# Side-chain swaps in a minibinder against a Hyphomicrobiales transcription activator

The target was an effector binding domain protein, a transcription activator from Hyphomicrobiales.

Target sequence: MQPADPFGEEVTFTAKKVLIVKGKAAWDSAFEALTESIKSLNTLLAKQKIEPAGPVLIVYTSTDDAGFTFQTEMPVNQEPKNLPKDMSIGQSPEGKLLKFVHRGSYDNMDNTYEAITNYLDEKKLEAKDSFIEEYVTDPLKTEEDKLIINVFVPLR

Starting binder: SIEVLRAKIEFYINLMRSLKEELEEAEERGDDEARDYLEQLIWGLARRLFALMVKLNRAEKKEEEEKQ

This is the structural model for those sequences.
């Protein structure tokens, strides 16, 4: 069986300076909540004429049957000022992770996550209790068939 | 279909609720091995649930547009 375009590649993240907005979402409003978090960071940076220094990250930090909490993190080389209460400057995740690449529509993302689970089971790998989506393509402006989303799973 | 997606999502939410209850019990009794295993299961479900919710939202919007 041929593997997908890198699927389970071990990588090491070096922390980057990021503008962070924290959020909490119920499952039935998850996409809306995440979309709004990205828009809020873009709006702040555009207002202060600061360019993002890389793809936006969504770091999922807790989960239960009601929903999840997350941090949306935009890399920056220049710190914005006058941050709203829910925003801060911090560091992106660092350390050893497995990288999985999703190409194409959101409609196939559940298949990607199923494949990730199967990969971890087959390789007998244990993940930590979080994961990261990196939106290589701008999710607000990119046609669905051209989306590229990296999923990073921290290893125990 | 939207009906199938909703049923699948409901099943995963109910399963996650049950697993969180088991996790709380494992934490109370100090069973680290059970805690680690249950956390793995819960996060696996969360990743799939997130993707399914996005898929459902997109399917609902498409259906609404087709009613025009």
């Amino acid at each position: 069986m041929q593997p997908a375009d890198p699927f389970g590649e071990e990588v090491t993240f070096t922390a980057k300076k990021v503008l962070i907005v924290k959020g909490k979402a119920a499952w039935d409003s998850a996409f809306e909540a995440l979309t709004e978090s990205i828009k809020s960071l873009n709006t702040l940076l555009a207002k202060q004429k600061i360019e993002p220094a890389g793809p936006v990250l969504i770091v999922y930090t807790s989960t239960d049957d009601a929903g999840f909490t997350f941090q949306t993190e935009m890399p920056v080389n220049q710190e914005p000022k006058n941050l709203p209460k829910d925003m801060s400057i911090g560091q992106s995740p660092e350390g050893k992770l497995l990288k999985f690449v999703h190409r194409g529509s959101y409609d196939n993302m559940d298949n990607t996550y199923e494949a990730i689970t199967n990969y971890l089971d087959e390789k007998k790998l244990e993940a930590k209790d979080s994961f990261i989506e990196e939106y290589v393509t701008d999710p607000l402006k990119t046609e669905e068939d051209k989306l590229i989303i990296n999923v990073f799973v921290p290893l125990r | 279909s939207i009906e199938v997606l909703r049923a699948k999502i409901e099943f995963y939410i109910n399963l996650m609720r049950s697993l969180k209850e088991e996790l709380e019990e494992a934490e109370e009794r100090g069973d680290d091995e059970a805690r680690d295993y249950l956390e793995q299961l819960i996060w696996g479900l969360a990743r799939r649930l997130f993707a399914l919710m996005v898929k459902l939202n997109r399917a609902e919007k498409k259906e609404e547009e087709e009613k025009q």

All structures and binding effects here came from computation, not measurement.

## Around the target's Trp27 and Asp64

The thing to know about I13D/F50Y was that it weakened the predicted interaction. Binder Ile13 had rested against target Trp27 and Asp65, and binder Phe50 against Ala30, Leu34, Tyr60 and Phe68. The mutant could not be placed reliably, so neither a charge beside Asp65 nor a hydroxyl in that greasy pocket could be singled out. The starting design remained the running best.

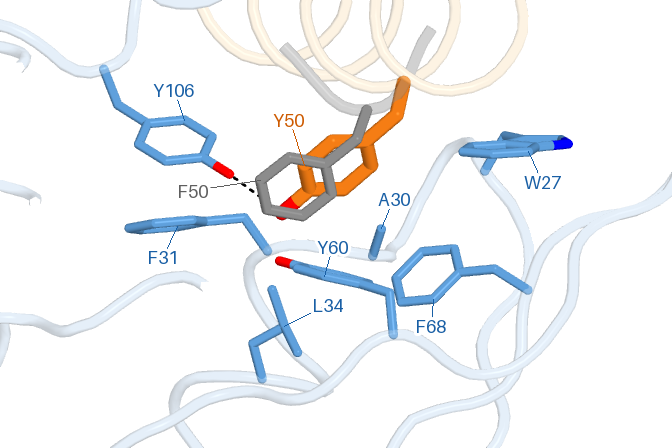
F50Y near target Leu34, Tyr60 and Phe68, with the old side chain gray, the new one orange and target residues blue. Here and below, any dashes link polar atoms that lie close in one sampled model; the text goes by what most predictions agree on, which may be fewer bonds.

Swapping in L49W left an about equally good binder in the model. Like leucine, the tryptophan lay against target Trp27, while binder Ile13 and Met16 lost contact with Asp65. The swap was not kept.

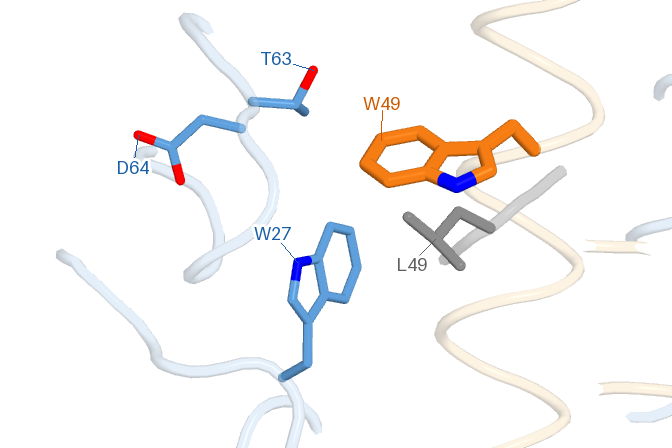
L49W with target Trp27, Thr63 and Asp64.

With K20Y/D36E present, the predicted hold stayed about the same. Binder Tyr20 preserved lysine's hydrogen bond to the target's Thr63 backbone and its contact with Asp64. Glu36 gave up aspartate's salt bridge to target Arg156 and sat near the like-charged Glu126. Neither swap was retained.

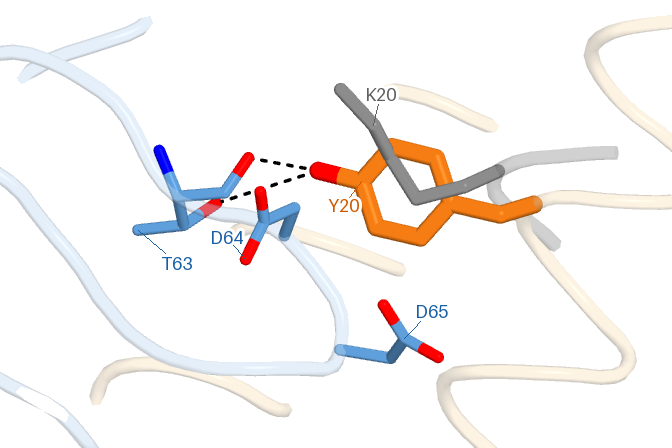
K20Y with target Thr63, Asp64 and Asp65.

## The Tyr113 patch and the binder's tail

After M16L/R47M, the complex was predicted to form more readily. On the binder's first helix, Leu16 only grazed target Asp64 and Asp65, where methionine had packed. On the second, Met47 kept arginine's contacts with target Tyr113 and Phe131 and added Ile116. An uncharged chain plausibly suited that hydrophobic patch, although neither swap was tested alone. This mutant became the running best.

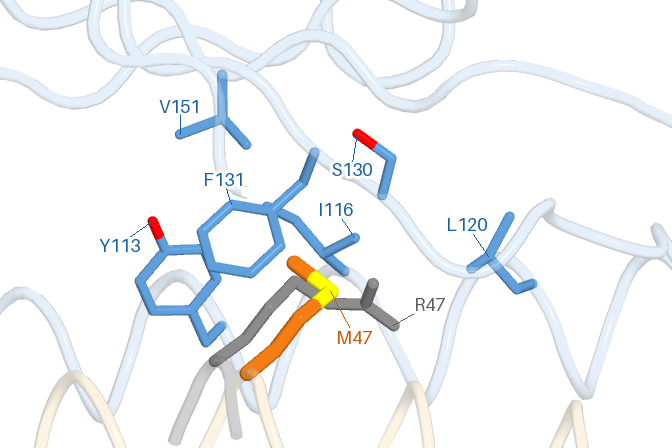
R47M with target Tyr113, Ile116 and Phe131.

K67R left the computed interaction essentially alone. Near the binder's C-terminus, neither lysine nor arginine made lasting contact with the target, and Lys67 stayed.

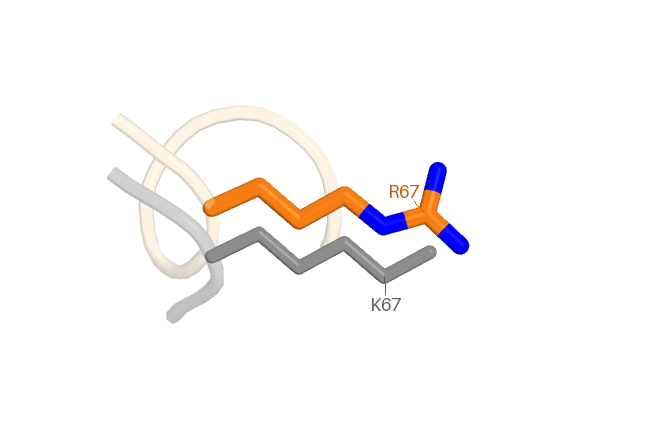
K67R, with no target residue near enough to draw.

Swapping in M47E/N57W gave a weaker predicted binder, and both swaps were discarded. Binder Glu47 still met target Tyr113 and Phe131 but lost Ile116, returning a charge to the hydrophobic patch. Trp57 leaned on target Phe31, replacing asparagine's hydrogen bond to the Asp28 backbone. Either could have been responsible.

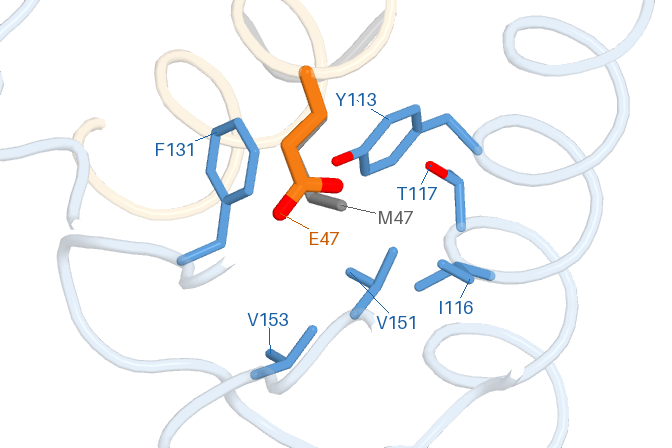
M47E with target Tyr113, Ile116 and Phe131.

## Phe31 and the Leu34 pocket

With N57E in place, the modelled grip held roughly steady. Binder Glu57 merely brushed target Asp28 and Phe31, and Asp36 regained its salt bridge to target Arg156. The swap was not kept, but it suggested that Asn57's hydrogen bond was dispensable, pointing tentatively to Glu47 in the previous mutant.

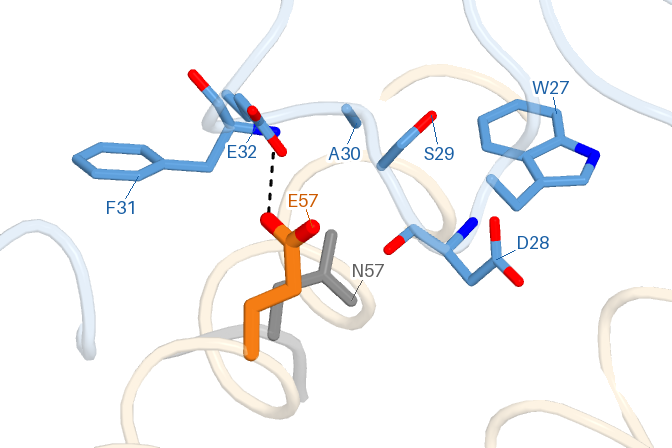
N57E with target Asp28 and Phe31.

Once the binder underwent Q40R/F50L, its complex was expected to form more readily. Binder Arg40 kept glutamine's hydrogen bond to the target's Leu125 backbone, lost the one to Ala127 and reached Leu120. Leu50 sat against target Leu34, Tyr60 and Phe68, without phenylalanine's contact with Phe131. Binder Arg48 also gained a salt bridge to Glu114. The pair entered the running best.

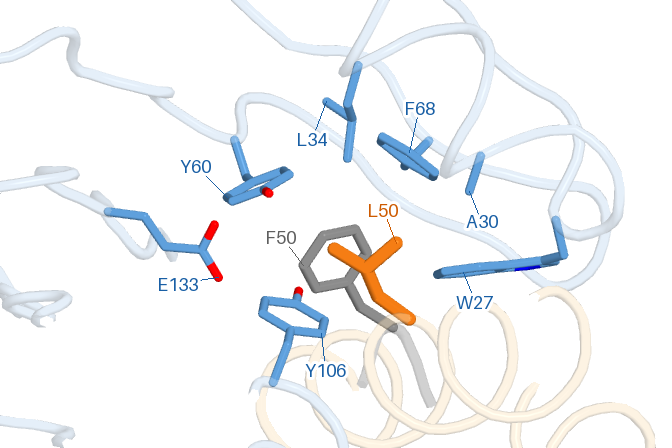
F50L with target Leu34, Tyr60 and Phe68.

The reversal L50F greatly weakened the predicted interaction, so Leu50 stayed. The ring touched more of the target, adding Trp27, Ala30 and Glu133, yet binder Arg40 lost its hydrogen bond to Leu125. With Arg40 present, this comparison isolated leucine's advantage. Perhaps the smaller side chain let the helix seat better.

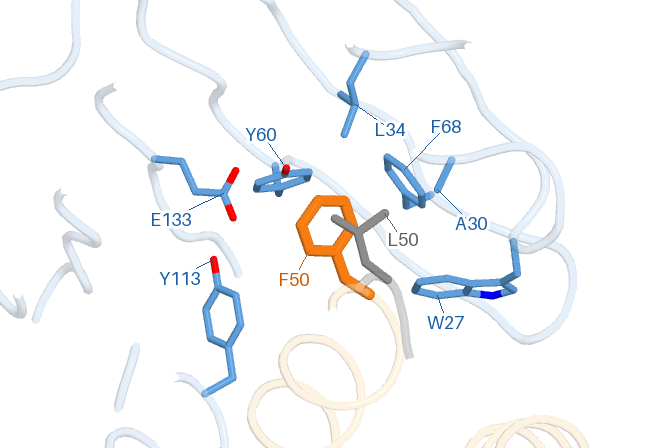
L50F with target Trp27, Leu34, Tyr60, Phe68 and Glu133.

Swapping in L16D/V54A left a poorer binder by prediction, and neither was retained. Binder Leu16 had contacted target Trp27 and Asp65. Asp16 instead put like charges together at Asp65, whose salt bridge passed from binder Arg17 to Lys20. Ala54 still touched target Phe31 and Tyr106, with less hydrophobic surface than valine. Repulsion, thinner packing or both could have accounted for the loss.

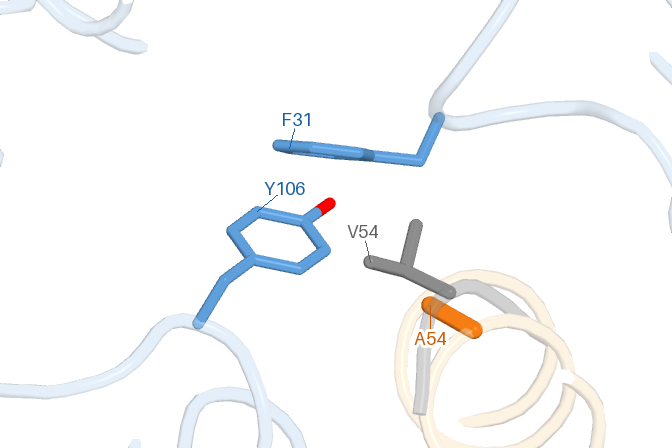
V54A with target Phe31 and Tyr106.

## Asp65 and the loop around Asp129

With I13R/E39R present, the computed hold was little changed. Binder Ile13 had only skimmed target Asp65, whereas Arg13 lay against Trp27 and formed a salt bridge with Asp28. Arg39 removed glutamate's like-charge pairing with target Asp129 but hardly reached it. Binder Arg40 lost its Leu125 hydrogen bond, possibly offsetting these gains, and the pair was set aside.

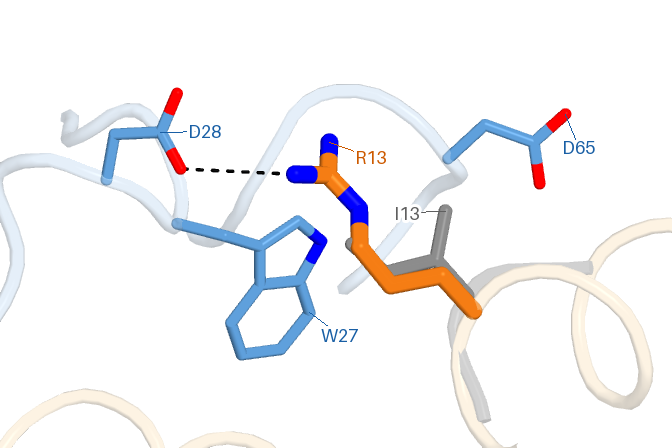
I13R with target Trp27, Asp28 and Asp65.

After I13Y/W43R, the complex was predicted to form far less readily, and the running best stood. Binder Tyr13 gained a hydrogen bond to the target's Asp65 backbone. Trp43 had spanned target Tyr60 through Thr63 and Asp129 through Phe131, but Arg43 contacted only Ala127. Losing that broad aromatic contact was the likelier cause, though it was not isolated.

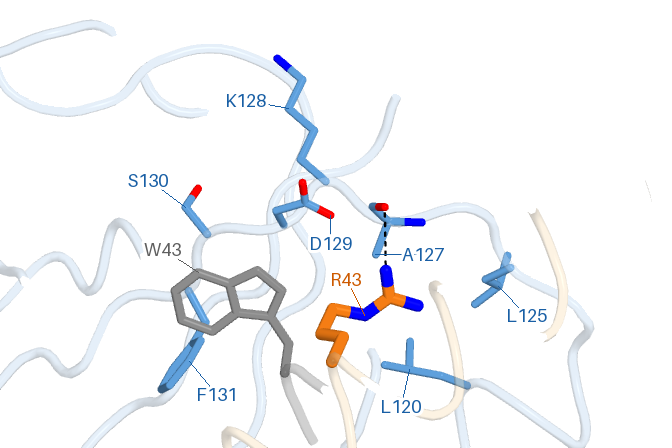
W43R with target Ala127, Asp129, Ser130 and Phe131.

D36N left the modelled interaction much as it was. Binder Asp36 had no persistent target contact by then, and asparagine made none either, so the swap was not adopted.

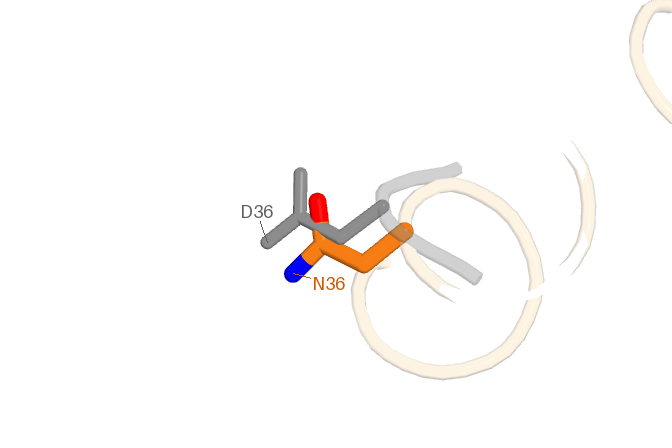
D36N, with no target residue within drawing range.

## The pocket and the acidic margins

Swapping in L50Q/A51V produced a weaker predicted binder with a shifted pose, and the pair was dropped. Binder Gln50 kept target Tyr60 and Phe68 but traded Leu34 for Phe131, placing a polar amide among hydrophobic residues. Val51 added target Tyr106 and Tyr113 to alanine's contacts with Met109 and Asp110.

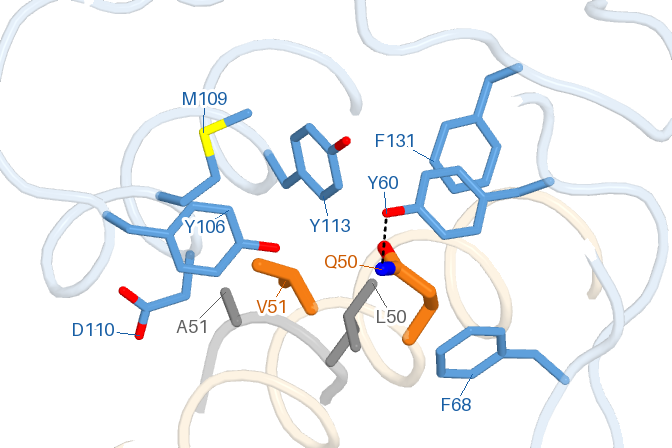
L50Q/A51V with target Tyr60, Phe68, Tyr106, Met109, Asp110 and Tyr113.

With K55N present, the predicted hold loosened sharply, and no dependable pose emerged. Binder Lys55 had lain against target Asp107, so its length and positive charge may have suited that acidic edge. This modest contact did not explain the size of the loss. Lysine stayed.

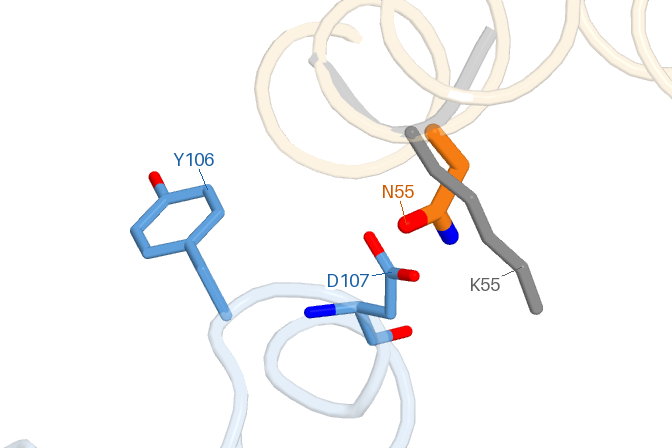
K55N, overlaid on the earlier design's pose, with target Tyr106 and Asp107.

After R17S, the complex was expected to form about as readily. Binder Arg17 had made a salt bridge with target Asp65, which serine scarcely reached, so that bridge apparently contributed little. Arg17 was nevertheless left in place.

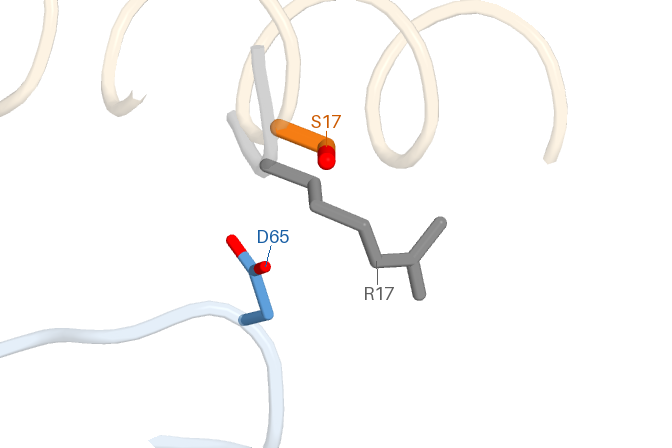
R17S with target Asp65.

E39W/R48K greatly weakened the computed interaction and was not kept. Binder Trp39 lay against target Asp129, as glutamate had. Lys48 still contacted target Tyr113 and Glu114 but lacked arginine's salt bridge to Glu114. Binder Leu50 also lost target Leu34, and Met47 lost Tyr60. The bulky ring, the missing bridge or both may have unsettled the central packing.

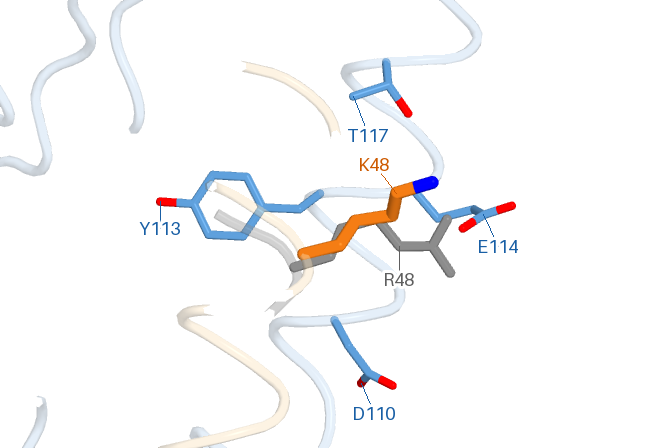
R48K with target Asp110, Tyr113 and Glu114.

Swapping in E39H left a comparable binder in the model. Binder His39 replaced the like-charge pairing with a hydrogen bond to target Asp129. This seemingly better match brought no clear gain, and Glu39 remained.

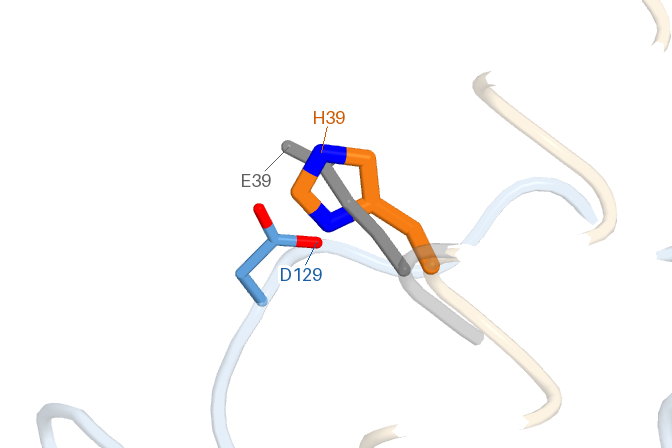
E39H with target Asp129.

With A51V alone, the predicted hold tightened, and the swap joined the running best. Binder Val51 kept alanine's contacts with target Met109 and Asp110 and added Tyr106 and Asp107, probably filling spare room. This implicated Gln50 in the earlier L50Q/A51V loss.

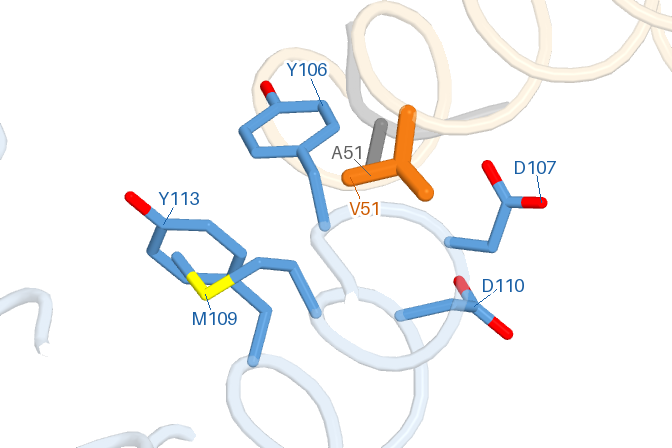
A51V with target Tyr106, Asp107, Met109 and Asp110.

## The resulting design

The overall best carried M16L/Q40R/R47M/F50L/A51V. It had a confidently modelled interface and was predicted to bind far better than the starting design.

Final binder: SIEVLRAKIEFYINLLRSLKEELEEAEERGDDEARDYLERLIWGLAMRLLVLMVKLNRAEKKEEEEKQ

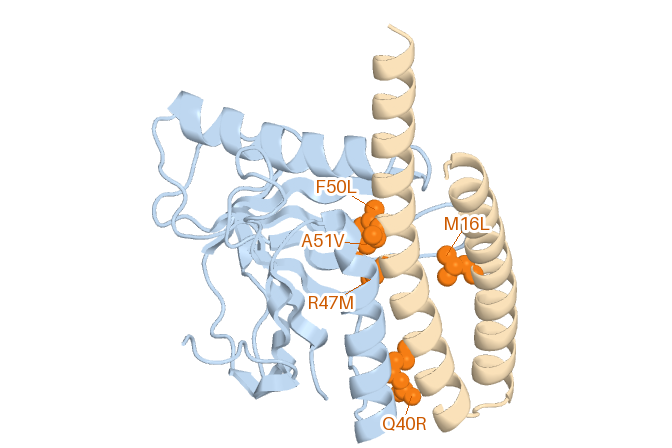
The whole final complex, with the target pale blue, the binder pale orange and side chains that differ from the start as orange spheres.

## What the target wants from a binder

The predictions favored a hydrophobic face along the binder's second helix. The clearest preferences were leucine at position 50, in the target's Leu34, Tyr60 and Phe68 pocket, and valine at 51, beside Tyr106 and Met109. Paired swaps also supported binder Trp43 across the target's Tyr60 and Phe131 strands and Met47 against Tyr113. Binder Leu16 and Val54 added nonpolar contacts of less certain value.

Around that core, the predictions favored long, positive side chains facing acidic target residues: Lys55 beside Asp107 and, less certainly, Arg48 beside Asp110 and Glu114. Binder Arg40 ended up paired with target Asp121, though it was never tested alone. Binder positions 17, 36, 49, 57 and 67 tolerated their single swaps.

The predictions argued against phenylalanine or glutamine at binder position 50 and asparagine at 55. More tentatively, they disfavored charges at 43 and 47, and aspartate at 13 or 16 near target Asp65. Extra contacts or a new peripheral hydrogen bond did not by themselves improve predicted binding.